How does a binder hold on to a surface that is both greasy and charged? On this bacterial SMI1/KNR4 family protein, helices and nearby loops set hydrophobic side chains among lysines and a glutamate. A nanobody has to cover the former without stranding the latter away from water. Every structure and binding effect described here is a computed prediction, not a measurement.

The target sequence: MDFETFRKAIKKEKTEKPILFELEHDDIPTMKDVIAFHKQYQILLPEKYIQVLLNFGGGYFGYANIYSIDKDSYFFIFNHNPVKVENLLFIADNGCGDYYALRVDNNKCSDKIVFYEHESNTVQDTDFSDILEYLVKVGLHQQ

The starting nanobody: EVQLVESGGGLVQAGGSLRLSCVASGINIKEYDVAWYRQPPGNERDWVATILGDREFYADSVKGRFTVSRDNAKNTLYLQMNSLEPEDTATYYCWDYDNDIWGQGTLVTVSS

A model of the two together, with the target as the first chain:
Amino acid sequence: MDFETFRKAIKKEKTEKPILFELEHDDIPTMKDVIAFHKQYQILLPEKYIQVLLNFGGGYFGYANIYSIDKDSYFFIFNHNPVKVENLLFIADNGCGDYYALRVDNNKCSDKIVFYEHESNTVQDTDFSDILEYLVKVGLHQQ
Amino acid sequence: EVQLVESGGGLVQAGGSLRLSCVASGINIKEYDVAWYRQPPGNERDWVATILGDREFYADSVKGRFTVSRDNAKNTLYLQMNSLEPEDTATYYCWDYDNDIWGQGTLVTVSS
Repeated sequence: MDFETFRKAIKKEKTEKPILFELEHDDIPTMKDVIAFHKQYQILLPEKYIQVLLNFGGGYFGYANIYSIDKDSYFFIFNHNPVKVENLLFIADNGCGDYYALRVDNNKCSDKIVFYEHESNTVQDTDFSDILEYLVKVGLHQQ
Repeated sequence: EVQLVESGGGLVQAGGSLRLSCVASGINIKEYDVAWYRQPPGNERDWVATILGDREFYADSVKGRFTVSRDNAKNTLYLQMNSLEPEDTATYYCWDYDNDIWGQGTLVTVSS
């Protein structure tokens, strides 16, 4: 999904169901905050993830969530990665102990979303090619 | 001492192109996070573009029109600006995050 299509989906949903955008979320980070995060943790998030944070912040996004880069936030991404799963970074959860994640290779996150199921300790592919698809389909209940 | 020197600004018509350069000294641009910012007349400085690792990041207002790049051998960060609009009129700065150092800026004026 491109970011223009994502913005249109949000604009439509803000008009129709504004309450979905009044849920708890972080303040919008600056690019200085993104640079600071990269310097401290040496992990490169996908461009689309950074664009979501720069436009909407981390936290609840409709019926979904997305973790943030604000170390003082409840939604701080490393508050939600207490269990090290090799080459995964958890970026969201389902509220039931399972996680949406990105694969990490050489400190670079992939765009594709995978699902970590805690009861089986398995990683499953999802139909979400990127974070924007996740947020639209899970967060906004759109196709 | 860390110094950043921008160049390549000037007057250009809408739809035109410019390439800005930011020459660094006292740091290795490969290892330091250096970003492009701009300050429109009478406004605050806004972020424009950055390279982090091997990924490029752009403000929404310039995405698809501007390209950031670097030449490590020349210790220089570039900003290629295409399809310029009057709203791109600003003083353009490069900024070194690690030392909190700004260049003196280069003025870009886009006429209609």

Numbering runs sequentially along each chain, with no antibody scheme, and edits always refer to the binder. Each variant is compared with the baseline, the top design so far. The first baseline is the starting nanobody, which has no reliable docked position.

What do L52W and F57H in CDR2 do together with Y97G in CDR3? Result: predicted affinity is lower. Neither design docks convincingly, so there are no contacts to explain the drop. The edits are discarded.

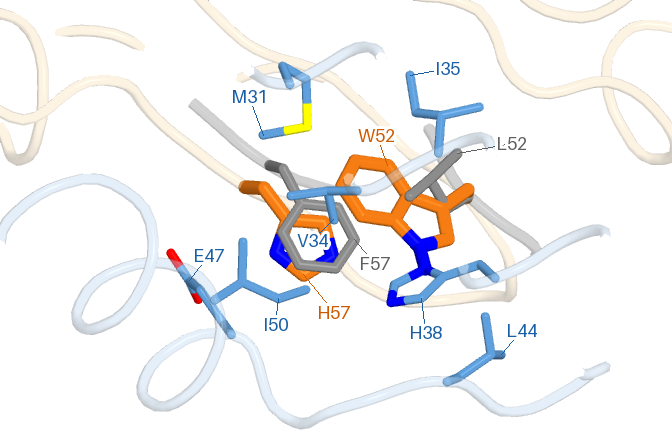
L52W and F57H near target Met31, Ile35, His38 and Leu44, with old side chains in gray, new ones in orange and target residues in blue. Throughout, dashed lines are the polar contacts of just the one model drawn; the text counts only contacts that most of the models share.

What about T50N alone, in CDR2? Result: predicted affinity increases sharply. A well-defined complex appears, with the binder's Asn50 resting against target Met31. That contact hardly explains so large a gain, and the edit may simply tip the binder into one arrangement. This variant becomes the baseline.

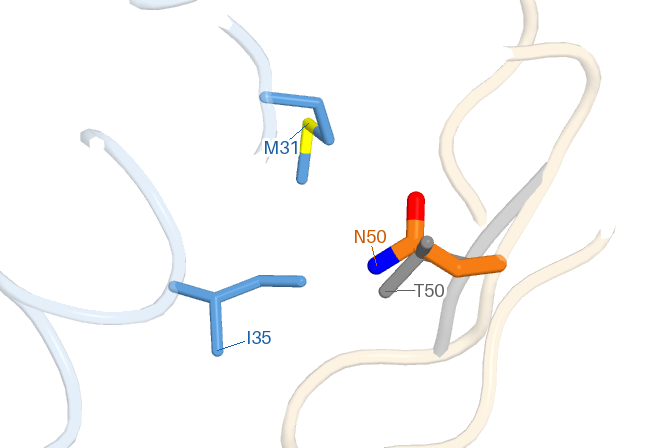
T50N beside target Met31 and Ile35.

How do L52E and R55V in CDR2 fare with W95L in CDR3? Result: predicted binding is reduced. Glu52 keeps the leucine's contacts with target His38 and Leu44, reaches Ile35 and hydrogen-bonds to His38. Val55, however, cannot make the arginine's hydrogen bonds to the target backbone at Leu44, Leu45 and Cys109, and Leu95 loses the tryptophan's contact with target Lys32. A new salt bridge from binder Asp100 to that lysine apparently cannot compensate, and the baseline stays.

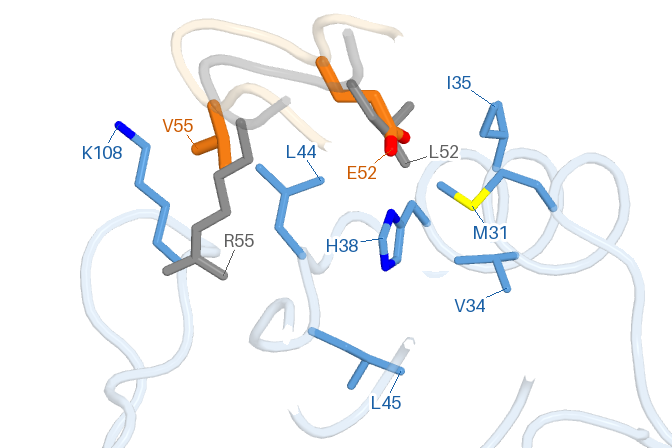
L52E and R55V with target His38, Leu44, Leu45 and Lys108.

What happens with E31D in CDR1 and F57I in CDR2? Result: predicted affinity is much higher. The binder's residue 31 only grazes target Lys39, before and after. Ile57 keeps the phenylalanine's contacts with target Met31 and Ile50 but no longer presses on Glu47. A compact hydrophobic side chain may fit this patch without crowding the acid, though the two edits cannot be separated. Both are carried forward.

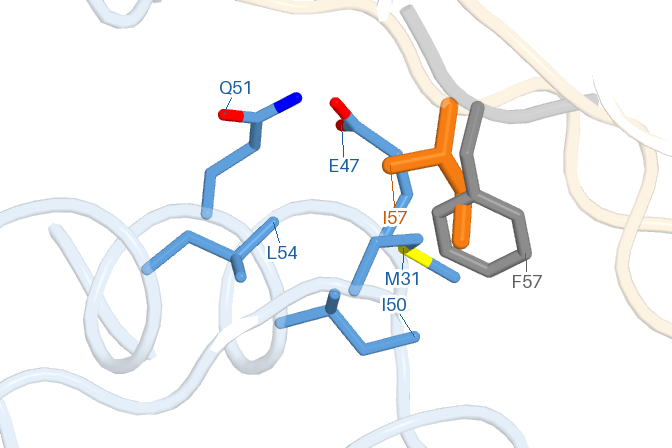
F57I among target Met31, Glu47 and Ile50.

Where do Y32N and D33V in CDR1, plus R55Q in CDR2, lead? Result: the variant is superior by the score. Asn32 brushes target Lys39, where the tyrosine had no stable partner. Val33 gives up a salt bridge to Lys39 but stays on target Ile35, a natural partner for a nonpolar group. Gln55 hydrogen-bonds to the target backbone at Leu45 and Glu47, replacing the arginine's bonds to Leu44, Leu45 and Cys109. No single edit can be credited, and all three enter the baseline.

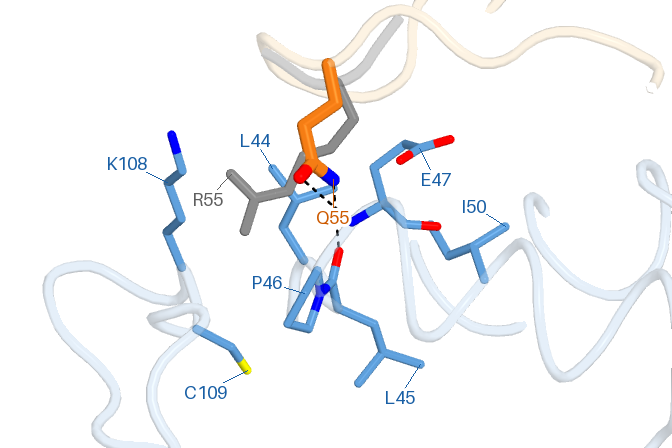
R55Q beside target Leu44, Leu45, Pro46 and Glu47.

What follows from D31N in CDR1 with L52R in CDR2? Result: predicted affinity decreases steeply. In the baseline, binder Asp31 makes a backbone hydrogen bond with target Lys39, and Leu52 lies against target His38 and Leu44. The variant no longer docks reliably, perhaps because a long cation suits that largely nonpolar spot poorly. The pair is dropped.

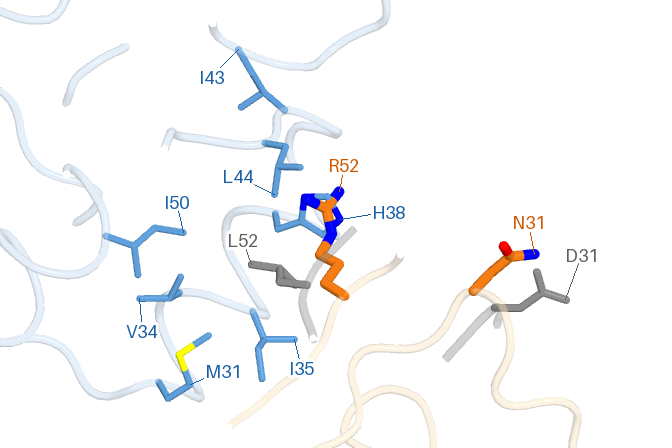
L52R and D31N laid onto the baseline's pose, with target Ile35, His38 and Leu44.

What if CDR3 takes two amides, Y97N and D98Q? Result: predicted affinity is lower. The binder's Tyr97 spreads over target Lys32, Ile35, Ala36 and Lys39, whereas the small Asn97 reaches only Ile35. Neutral Gln98 cannot keep the aspartate's salt bridge to Lys39. Either loss could matter, and neither edit is kept.

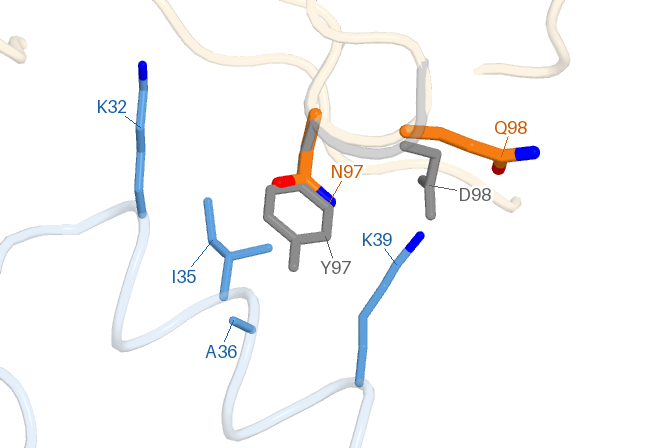
Y97N and D98Q facing target Lys32, Ile35, Ala36 and Lys39.

What does removing a CDR2 side chain with L52G do? Result: predicted binding is greatly reduced. Glycine leaves target His38 and Leu44 without the leucine's cover. Elsewhere, binder Gln55 loses target Glu47 and binder Tyr97 loses target Lys32, which suggests that Leu52 helps seat the wider interface. The leucine stays.

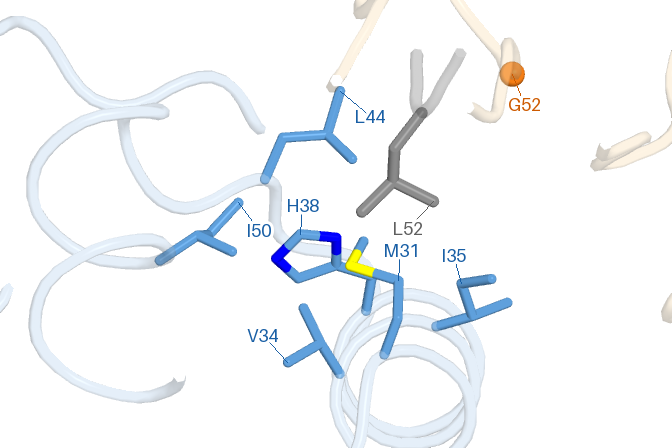
L52G near target Val34, Ile35, His38 and Leu44.

And L52E by itself? Result: it is inferior by the score. Glu52 still touches target His38 and Leu44 and adds a hydrogen bond to the histidine, while binder Tyr97 slips off target Lys32. The bond probably does not repay the cost of partly burying a carboxylate. The baseline is retained.

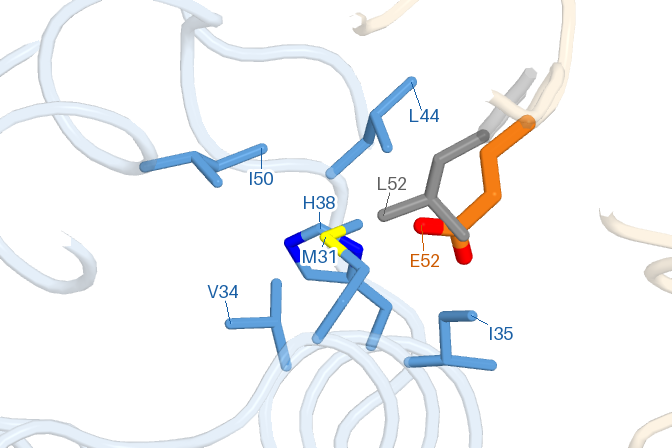
L52E beside target His38 and Leu44.

How does D31N behave on its own? Result: predicted binding is essentially unchanged. The backbone hydrogen bond with target Lys39 fades to a glancing contact, at no evident cost. This points to L52R as the likely cause of the collapse when the two were paired. Asp31 remains.

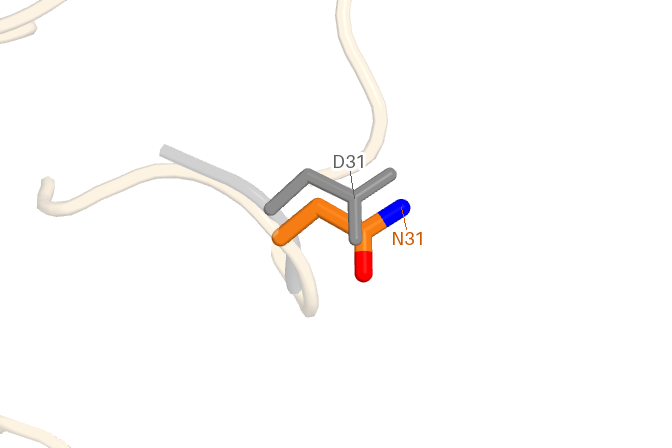
D31N, with no target residue close enough to be drawn.

What comes of L52M and D54E in CDR2 with W95S in CDR3? Result: predicted affinity is far lower. Met52 reaches further than leucine, adding target Met31, Val34 and Ile35. But the longer Glu54 loses the aspartate's salt bridge to target Lys108, Ser95 loses the tryptophan's contact with target Lys32, and binder Asp98 no longer pairs with target Lys39. Those losses plausibly outweigh the extra packing, so methionine itself cannot be judged. All three edits are set aside.

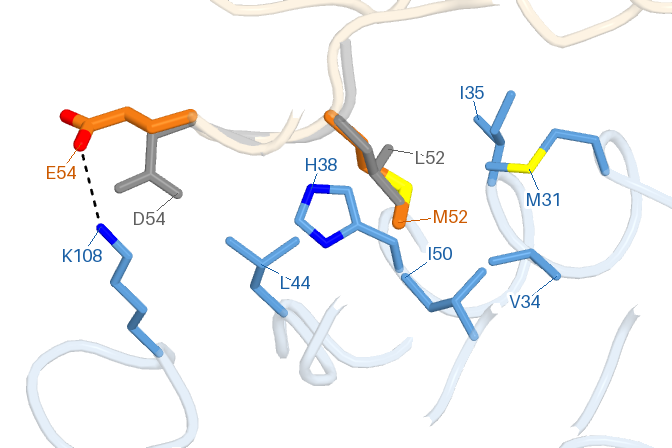
L52M and D54E with target Ile35, His38, Leu44 and Lys108.

What does Y97F, which removes a hydroxyl from CDR3, change? Result: predicted affinity holds about level. Phe97 covers target Lys32, Ile35, Ala36 and Lys39 just as tyrosine does. The ring appears to do the work, lying on nonpolar surface that includes the lysines' hydrocarbon stems. The baseline keeps Tyr97.

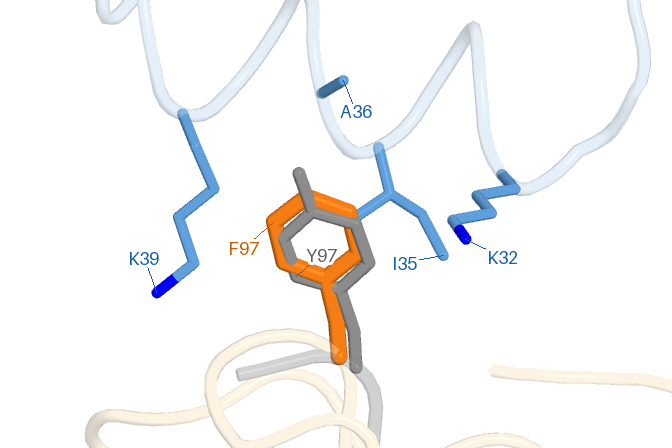
Y97F against target Lys32, Ile35, Ala36 and Lys39.

What about reversing a CDR3 charge with D98R? Result: predicted affinity decreases drastically. The binder's Asp98 forms a salt bridge with target Lys39, and with arginine there the complex has no dependable geometry. Repulsion in place of attraction is the likely reason. The aspartate stays.

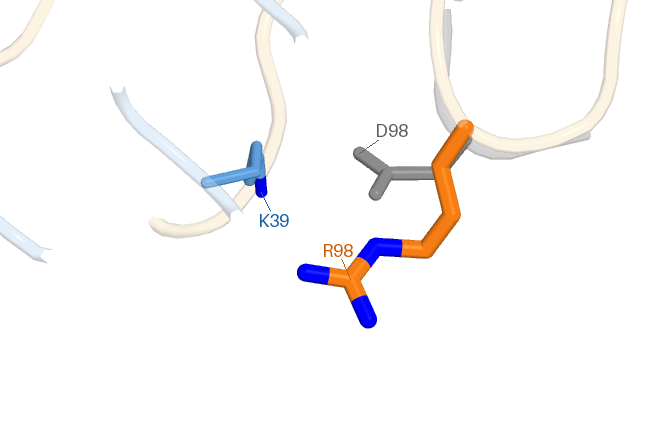
D98R laid onto the baseline's pose, next to target Lys39.

How does CDR1 respond to D31G? Result: by the score, the two designs are about equal. Gly31 keeps the hydrogen bond with target Lys39, which uses the binder's backbone and needs no side chain. As with asparagine, the acid seems dispensable. The baseline is unchanged.

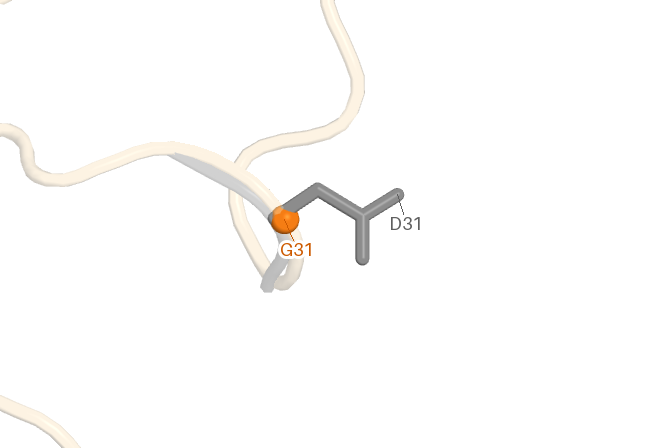
D31G, with no target residue near enough to be shown.

What is the effect of N32D in CDR1 with I57W in CDR2? Result: predicted binding is strongly reduced. Asp32, like the asparagine, only skims target Lys39. Trp57 adds target Glu47 and Leu54 to the isoleucine's contacts with Met31 and Ile50. Meanwhile, binder Trp47 loses target Leu54 and binder Asp54 loses its salt bridge to target Lys108. The bulky ring may be displacing its neighbors, though N32D could contribute. Neither is adopted.

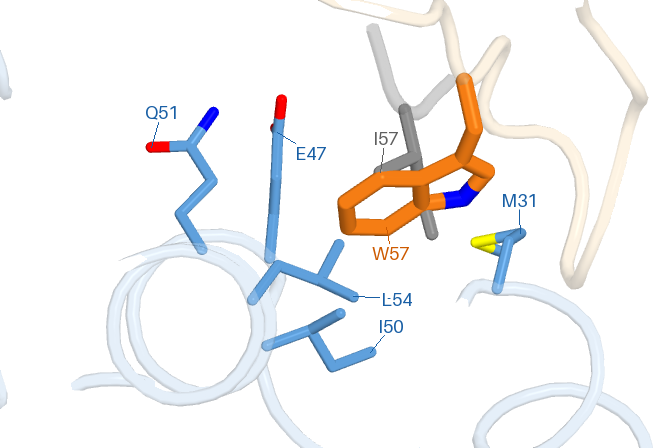
I57W among target Met31, Glu47, Ile50 and Leu54.

And I57W paired with L52K, both in CDR2? Result: the variant is far inferior by the score. No credible complex remains to replace the packing of binder Leu52 and Ile57. The previous variant still docked with Trp57, so suspicion falls on Lys52, a cation like the earlier arginine. The baseline stands.

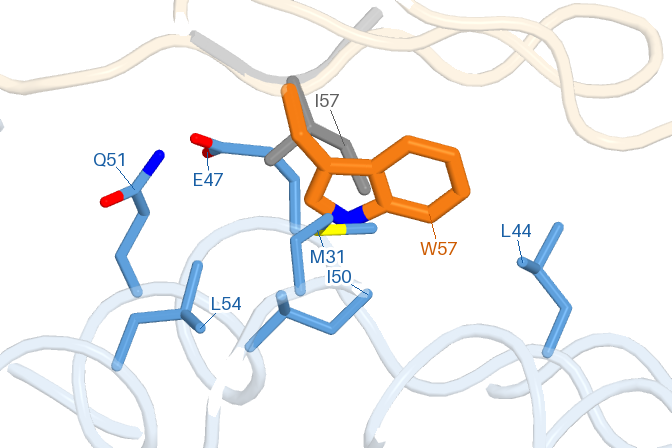
I57W laid onto the baseline's pose, near target Met31, Glu47, Ile50 and Leu54.

What do V33A in CDR1 and N50T and G53A in CDR2 add up to? Result: predicted binding is much the same. Ala33 still touches target Ile35, Thr50 meets both Met31 and Ile35, and Ala53 rests on target Leu44, which glycine only brushed. Binder Gln55 loses its hydrogen bond to the backbone of target Glu47. Restoring the original threonine suggests that Asn50, despite its early impact, is not essential in this setting. These edits are not kept.

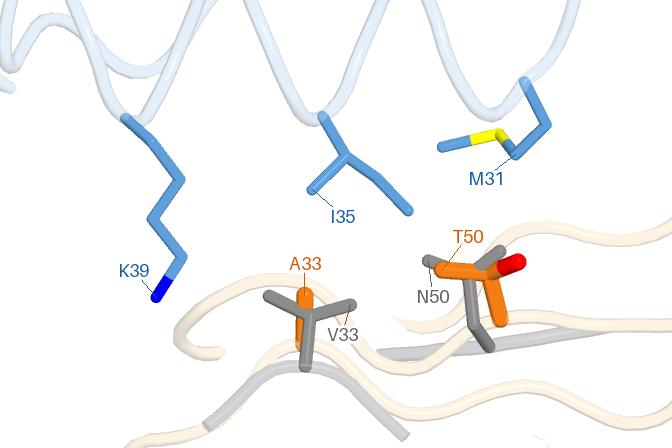
N50T and V33A near target Met31, Ile35 and Lys39.

The best design overall carries E31D, Y32N, D33V, T50N, R55Q and F57I. It docks with confidence, and its predicted affinity is far higher than that of the starting nanobody.

Its sequence: EVQLVESGGGLVQAGGSLRLSCVASGINIKDNVVAWYRQPPGNERDWVANILGDQEIYADSVKGRFTVSRDNAKNTLYLQMNSLEPEDTATYYCWDYDNDIWGQGTLVTVSS

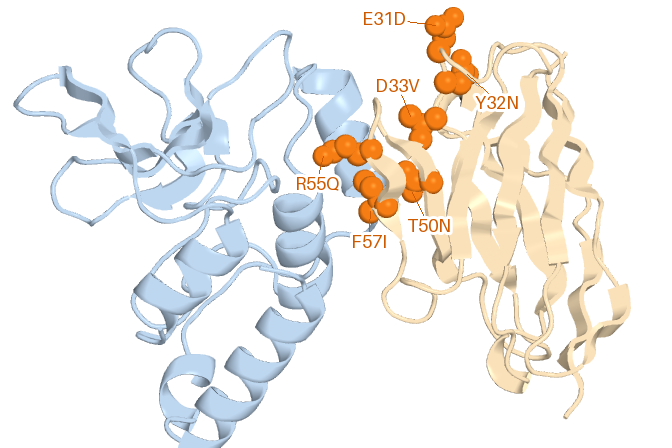
The final complex, with the target in pale blue, the binder in pale orange and side chains that differ from the start as orange spheres.

So what does this target want? The predictions favor medium-sized hydrophobic side chains in CDR2: Leu52 against target His38 and Leu44, and Ile57 against target Met31 and Ile50. In CDR3 they favor a tyrosine or phenylalanine ring at 97, lying along the target helix from Lys32 to Lys39. The binder's Trp95 on target Lys32 also looks worth keeping, although it was never changed alone.

Around this core, the favored design pairs charges: binder Asp98 with target Lys39, and binder Asp54 with target Lys108. Its untested framework residues Asp60 and Lys63 pair with target Arg7 and Glu47, while Trp47 covers target Met31 and Leu54. A hydrogen-bonding side chain at binder position 55 engages the target backbone around Leu45. Binder position 31 is permissive, and 33, 50 and 53 appear to accept modest changes.

The predictions argue against glycine or a charge at binder position 52, a positive charge at 98 and, less certainly, tryptophan at 57. Extra contacts bring no predicted gain in the variants that lose a salt bridge to Lys39 or Lys108 while adding bulk in CDR2.